This target poses a problem of mixed chemistry. The site is built from helices that show greasy side chains beside small polar ones and an acid, next to two strands and a connecting loop that carry several positive charges. A nanobody reaches it with three loops, CDR1, CDR2 and CDR3, and each loop position must offer grease, an aromatic ring, polarity or charge to suit its particular neighbor. The target is a DNA-binding transcriptional regulator of the ArsR family, from Rhodobacterales. Every structure and every outcome described here was computed; nothing was measured at the bench.

Target sequence: MTTRIDTAPEDTETDAVFAALAHTSRRRMLDHVRDTPGITVGALAAKFDTSRITVLNHLSVLTDAGLILSEKDGRTRKLFLNAAPMHAIQRRWIDAYGAYWAEQTLTLKDLAEAAFYSSNKDQTS
Starting nanobody: QVQLQESGGGLVQAGGSLRLSCAASGRTFRFLDMGWFRQAPGKEREFVATIYSVGGDTYYTDSVKGRFTISRDNAKNTVYLQMNSLKPDDTAVYYCAARFETDSYRLYESDFEYWGQGTQVTVSS

Predicted structure:
Amino acid sequence: MTTRIDTAPEDTETDAVFAALAHTSRRRMLDHVRDTPGITVGALAAKFDTSRITVLNHLSVLTDAGLILSEKDGRTRKLFLNAAPMHAIQRRWIDAYGAYWAEQTLTLKDLAEAAFYSSNKDQTS
Amino acid sequence: QVQLQESGGGLVQAGGSLRLSCAASGRTFRFLDMGWFRQAPGKEREFVATIYSVGGDTYYTDSVKGRFTISRDNAKNTVYLQMNSLKPDDTAVYYCAARFETDSYRLYESDFEYWGQGTQVTVSS
């Protein structure tokens, strides 16, 4: 088994998602695919006023990051949004922060009530 | 911009085999229909084989069917031409060519936008 470097496999996949999202044109491409599930590569490229190779390079970045899936339909490639990588980010950081914040609010309320009526001790973290 | 570089040419006796390789630059290889063309001295360049990006279908000119096999490795950005049962008539400069994927099965040379510099194949009797 190889020794870990500072990048675990899931961190590498997460880095690719963030890098893919860090470009305006790629976010617009995702919006188009979301709004038109099954859009062809040609139809998607037509939405942009840049070279076809530039659009296809962006599409490769999105596909490599797992954000776009494709299915063969004869000689055409139909594109679909894959929400799973963004759901993973939401669950790891956004949902966890929401739960953490809710816990902190309840704790402050509990401490204020305890200080008002008695010397109840805090819970340790 | 896609750059193509052929390798694997050389001198071989009739009945022998050679494997040509063509490496493509950039991130768009998965969207390219790849083909091989050849030009014998004093003749026009002619189509040999193609492999389509969508579905990986292959097509061959009649004179090479059953003897030549085209394949691709998208992870290595490389297309191959395995040439078996070589004949002196196969002597030519072999060119790798690429075009962006299309709905058409048409294989006109004019549809291919990117070309390698060619590799010499010589088949002696």

Residues are counted sequentially along each chain, not by an antibody numbering scheme. On the target, Ile53, Leu56, Asn57, Ser60 and Asp64 lie on helices, Lys72, Thr76 and Arg77 on strands, and Gly74 and Arg75 in the loop between them. The starting nanobody was the first template, the design against which each candidate was judged. Its modelled placement on the target was too uncertain to read contacts from.

The first candidate carried R30W, in CDR1. It ranked about the same as the template, which therefore stayed in place. The mutation exchanged a long positive side chain for a bulky aromatic one, but neither version had a trustworthy pose, so the contacts cannot say why the swap was neutral.

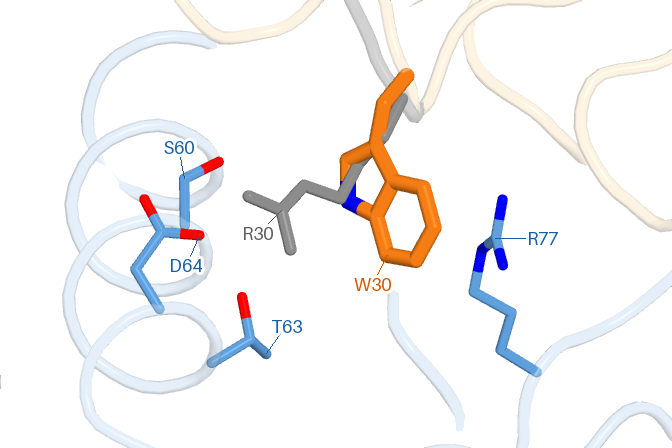
Close-up of R30W, with the old side chain gray, the new one orange, and the target's Ser60, Thr63, Asp64 and Arg77 in blue. Throughout, dashed lines are the polar contacts of just the one model drawn; the discussion ignores those that don't recur across predictions.

The next mutation was G55D, in CDR2. This candidate ranked better and became the template. Glycine has no side chain to offer; the new Asp55 was modelled in a salt bridge with the target's Arg75. Opposite charges probably helped, although the earlier pose was too unsure for a true before-and-after comparison.

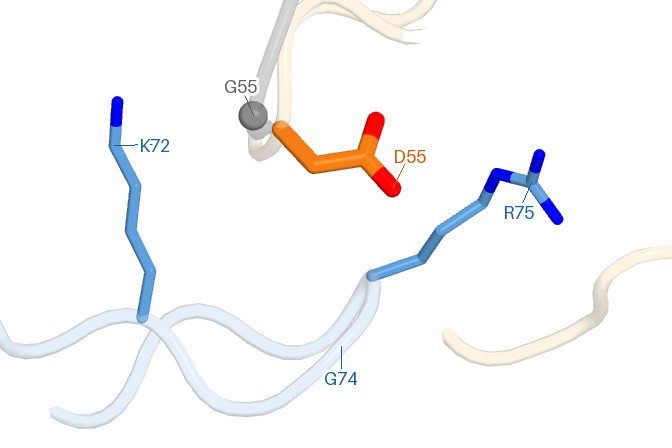
Close-up of G55D, with the target's Lys72, Gly74 and Arg75.

Two mutations then came together: Y52E in CDR2 and D103L in CDR3. The pair ranked far worse, and the template was kept. In the template, the binder's Tyr52 lay against the target's Arg75, while Asp103 made only slight contact with Thr40 and Thr76. With both changed, the pose was no longer reliable. Losing the tyrosine ring may have hurt, but the pair cannot be separated.

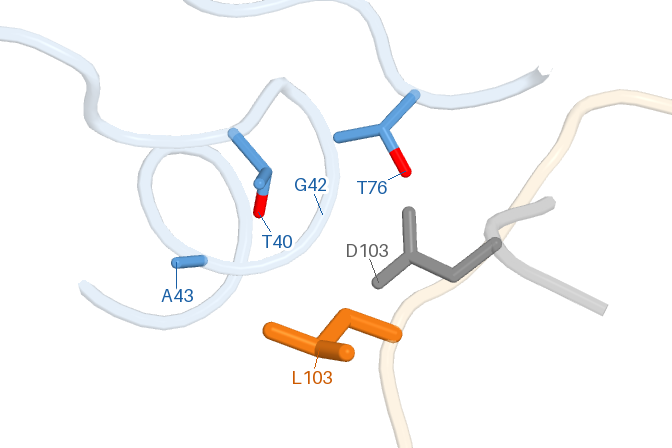
Close-up of D103L, laid onto the pose of the earlier design, with the target's Thr40, Gly42, Ala43 and Thr76.

R27S, in CDR1, was predicted to bind more weakly, so the template did not change. The binder's Arg27 had formed a salt bridge with the target's Asp64, and its backbone had hydrogen-bonded to Ser60. Serine is short and uncharged and cannot replace that salt bridge, which probably accounts for the loss; the new pose was itself uncertain.

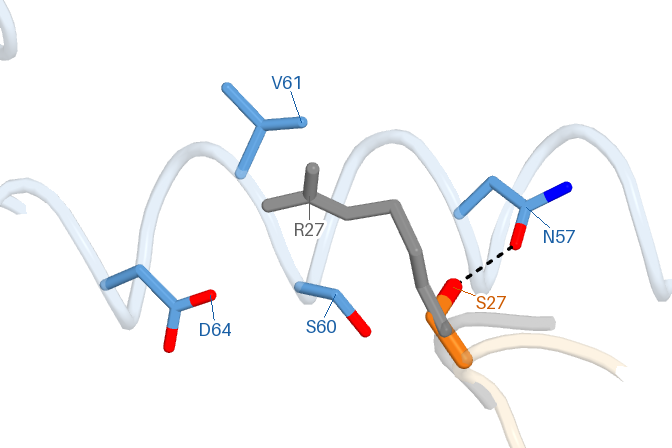
Close-up of R27S, with the target's Asn57, Ser60, Val61 and Asp64.

In CDR2, S53D was tried. Its predicted effect was negative, and it was not carried forward. Ser53 had only grazed the target's Arg77, where an acid might look attractive on paper. Yet the candidate gave no dependable pose, and the contacts do not explain the loss.

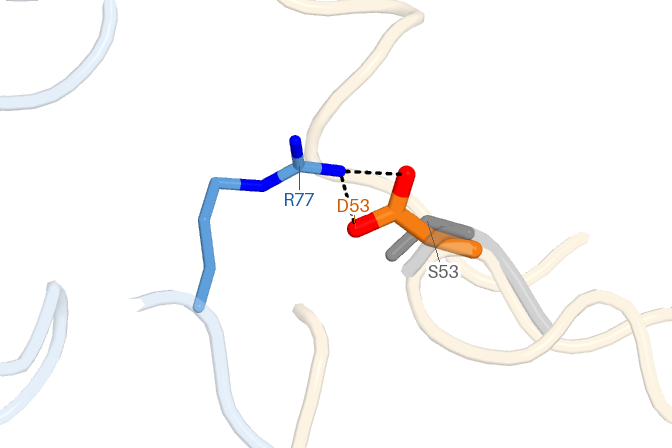
Close-up of S53D, with the target's Arg77.

D55N returned to the position that G55D had filled. The candidate ranked level with the template, which stayed. Asn55 gave up the salt bridge with the target's Arg75, and its side chain hydrogen-bonded to the backbone of Gly74 instead. Elsewhere, the binder's Arg27 and Arg30 gained contacts with Val61 and Thr63. One polar contact may have compensated for the other.

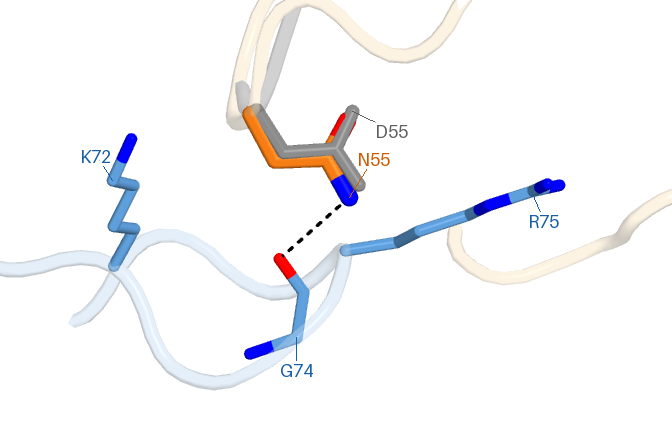
Close-up of D55N, with the target's Lys72, Gly74 and Arg75.

T28I, in CDR1, ranked far better and became the new template. Both Thr28 and Ile28 rested on the target's Leu56 and Asn57, so the list of neighbors did not change. What changed was the side chain, now larger and greasier, which probably suits Leu56. The binder's Tyr114 also picked up a contact with Ile53.

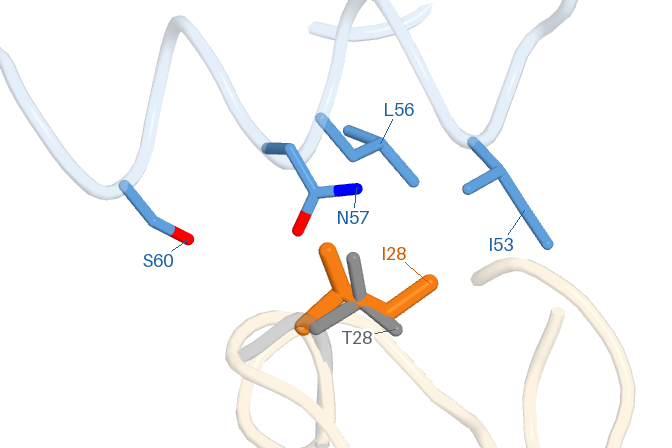
Close-up of T28I, with the target's Ile53, Leu56, Asn57 and Ser60.

Another candidate combined two CDR3 mutations, Y105F and Y114T. It was predicted to bind more weakly, and the template held. Phe105 still lay on the target's Arg75, as Tyr105 had, but Thr114 lost the contact that Tyr114 had made with Ile53. Arg30 gained one with Thr63. The smaller residue at 114 is a plausible culprit, though neither mutation was tested alone.

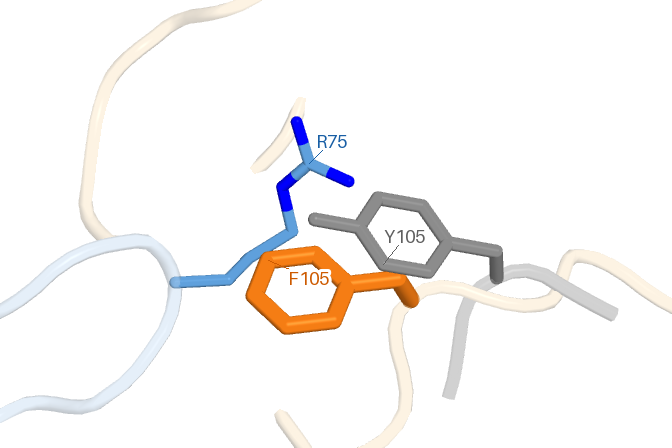
Close-up of Y105F, with the target's Arg75.

D103S, in CDR3, ranked far worse, leaving the template as it was. Both Asp103 and Ser103 made only marginal contact with the target's Arg75 and Thr76. The mutation removed a negative charge near a positive one, which may matter, but such similar contacts do not account for so large a drop.

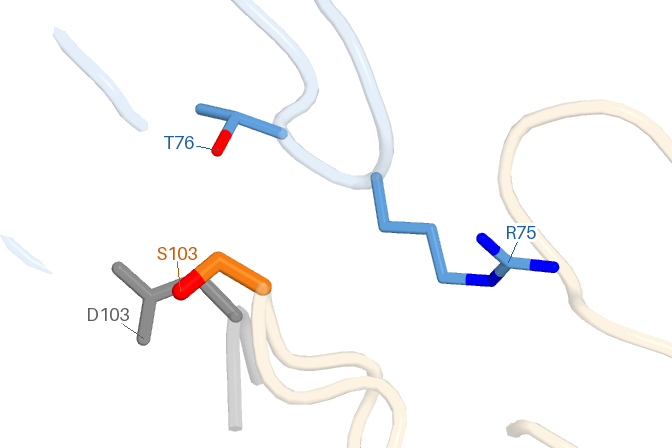
Close-up of D103S, with the target's Arg75 and Thr76.

One position along, S104E added a negative charge to CDR3. The predicted effect was close to nil, and the template stood. Like Ser104, Glu104 came only lightly near the target's Arg75 and formed no salt bridge with it, which may be why the extra charge earned nothing. The binder's Arg27 gained a contact with Val61.

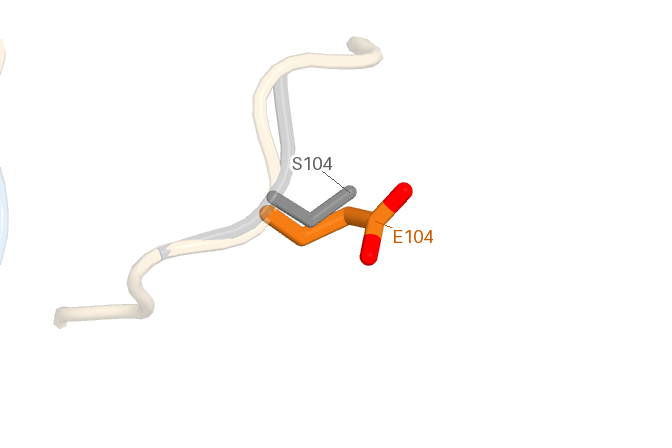
Close-up of S104E, where no target residue is close enough to be drawn.

F100E, also in CDR3, ranked far worse and was dropped. Phe100 had covered the target's Arg52, Ile53 and Leu56. Glu100 kept its contacts with Arg52 and Leu56 and even formed a salt bridge with Arg52, but it lost Ile53. The likely reason is that a charged side chain is a poor partner for greasy neighbors, and the new salt bridge did not make up for it.

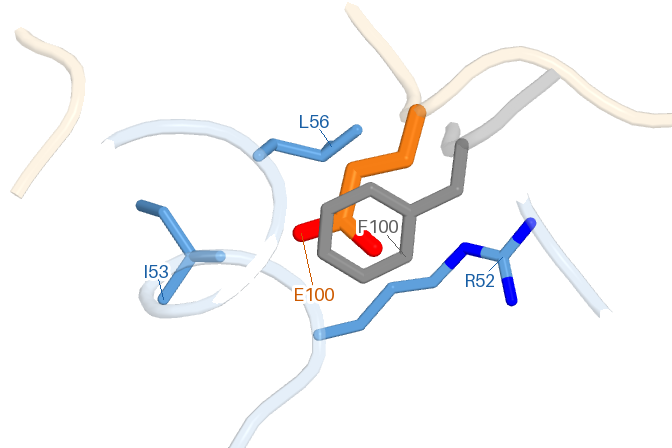
Close-up of F100E, with the target's Arg52, Ile53 and Leu56.

In CDR1, F31Y gave a candidate that was predicted to bind about as well as the template, which was retained. Phe31 had sat against the target's Leu56, Leu59, Ser60 and Arg77; Tyr31 kept all of these except Ser60. Both residues are aromatic and similar in size, which fits the small effect.

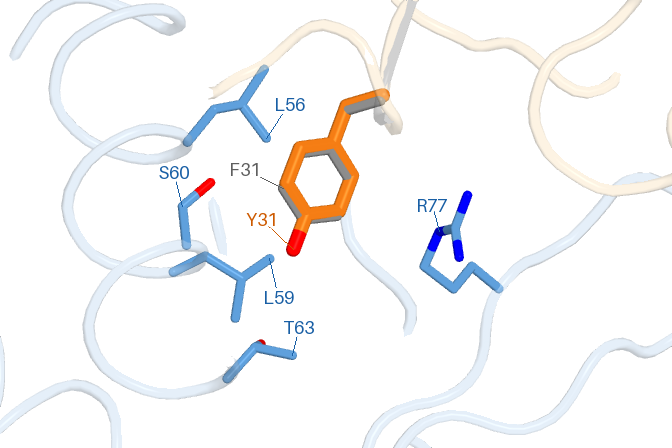
Close-up of F31Y, with the target's Leu56, Leu59, Ser60, Thr63 and Arg77.

T102Q, in CDR3, ranked on a par with the template, so nothing was carried forward. Thr102 and Gln102 alike made only faint contact with the target's Arg75, and a swap between polar residues there had little to alter. The binder's Tyr114 lost its contact with Ile53, yet the ranking did not suffer.

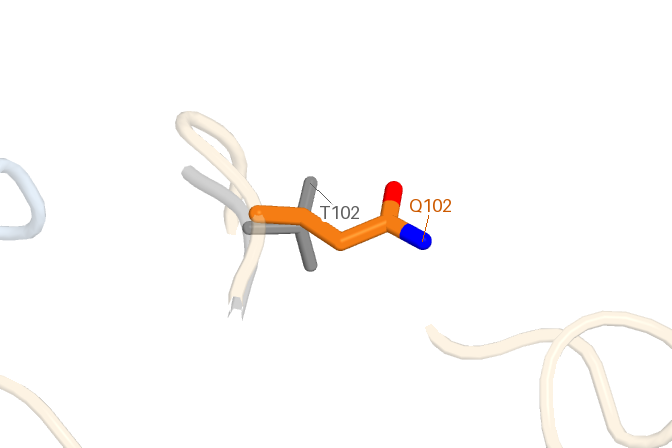
Close-up of T102Q, where no target residue is close enough to be drawn.

Two CDR2 mutations, Y52L and D55E, were then made together. The candidate ranked worse, and the template remained. Leu52 still touched the target's Arg75, but without an aromatic ring. Glu55, one carbon longer than aspartate, lay against Lys72 and lost the salt bridge with Arg75. Arg30 gained a contact with Thr63, while Tyr114 lost Ile53. Either mutation, or both, could be responsible.

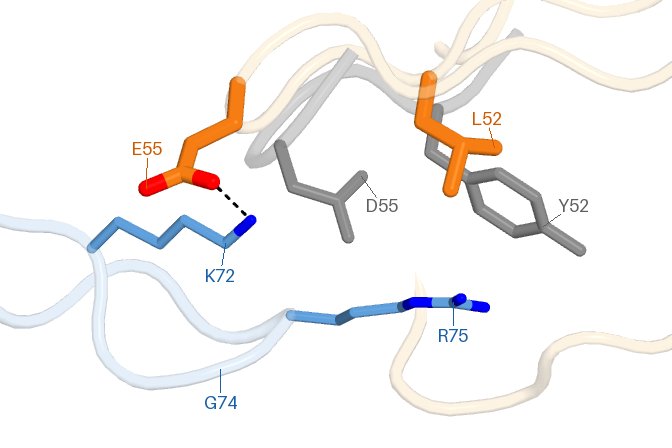
Close-up of D55E and Y52L, with the target's Lys72, Gly74 and Arg75.

Y52F kept a ring at that CDR2 position. It ranked about the same, and the template was unchanged. Phe52 rested on the target's Arg75 just as Tyr52 had, which suggests that the tyrosine's hydroxyl contributes little. The backbone of the binder's Val54 also gained a hydrogen bond to Lys72.

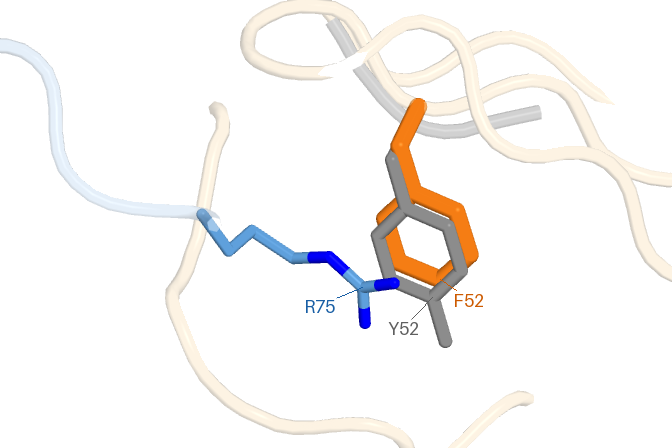
Close-up of Y52F, with the target's Arg75.

Y105D, in CDR3, was predicted to bind more tightly and became the template. Tyr105 had lain against the target's Arg75; Asp105 formed a salt bridge with it. Pairing a negative charge with that arginine probably served better than the ring did.

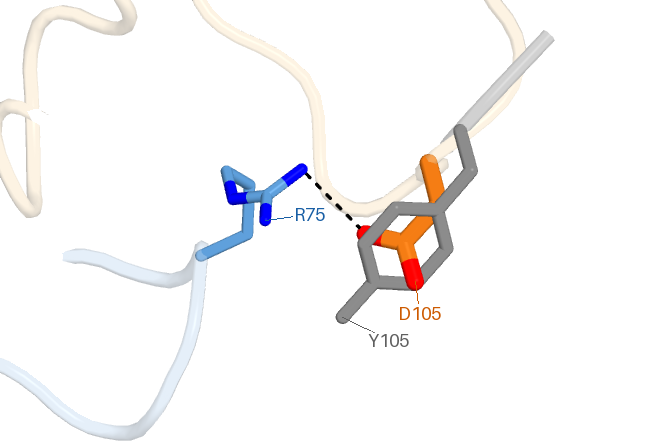
Close-up of Y105D, with the target's Arg75.

F31Y and D103S were next combined on this new template. The pair ranked better and was carried forward. Tyr31 kept every contact of Phe31, with the target's Leu56, Leu59, Ser60 and Arg77, and Ser103 touched Arg75 and Thr76 as lightly as Asp103 had. The contacts do not explain the gain. On the earlier template, which still had Tyr105, F31Y had been neutral and D103S strongly unfavorable. Asp105 may have made the charge at 103 dispensable, but no candidate tested that.

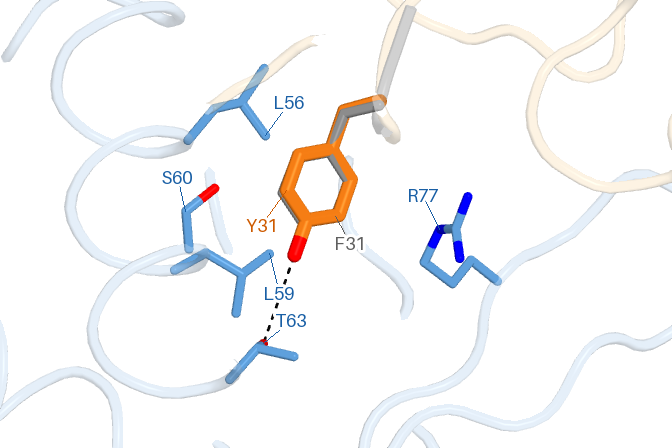
Close-up of F31Y, with the target's Leu56, Leu59, Ser60, Thr63 and Arg77.

That candidate was the best of the series. It ranked far better than the starting nanobody, with a confidently modelled interface, and it differs from the start by T28I, F31Y, G55D, D103S and Y105D.

Best design: QVQLQESGGGLVQAGGSLRLSCAASGRIFRYLDMGWFRQAPGKEREFVATIYSVDGDTYYTDSVKGRFTISRDNAKNTVYLQMNSLKPDDTAVYYCAARFETSSDRLYESDFEYWGQGTQVTVSS

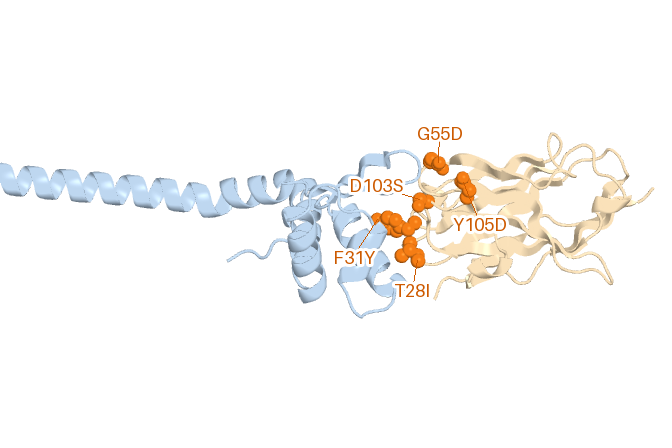
The whole complex, with the target in pale blue, the binder in pale orange, and the side chains that differ from the start as orange spheres.

What, then, does this target want from a binder? The predictions favor grease and rings against the helices. Position 28 gained from isoleucine beside the target's Leu56, position 31 accepted either phenylalanine or tyrosine, and position 100 needed its phenylalanine over Ile53 and Leu56, where glutamate was costly. Tyrosine at 114 reaches Ile53 in the best model, but the evidence for it is mixed.

The charged residues want partners of opposite sign. Arg27 should stay, since it pairs with the target's Asp64 and serine there ranked worse. The target's Arg75 is the main anchor for acids: in the best model it forms salt bridges with the binder's Asp55, Asp57 and Asp105. Aspartate improved on glycine at 55 and on tyrosine at 105, although asparagine did as well as aspartate at 55. An aromatic residue at 52 also suits Arg75; leucine and glutamate appeared there only in losing pairs.

What to avoid is adding acid merely because an arginine is near. It hurt at 53, did nothing at 104, and failed at 100, where it displaced a ring. Position 103 calls for caution: serine was harmful on one template and part of a gain on another, so it is best retested whenever its surroundings change.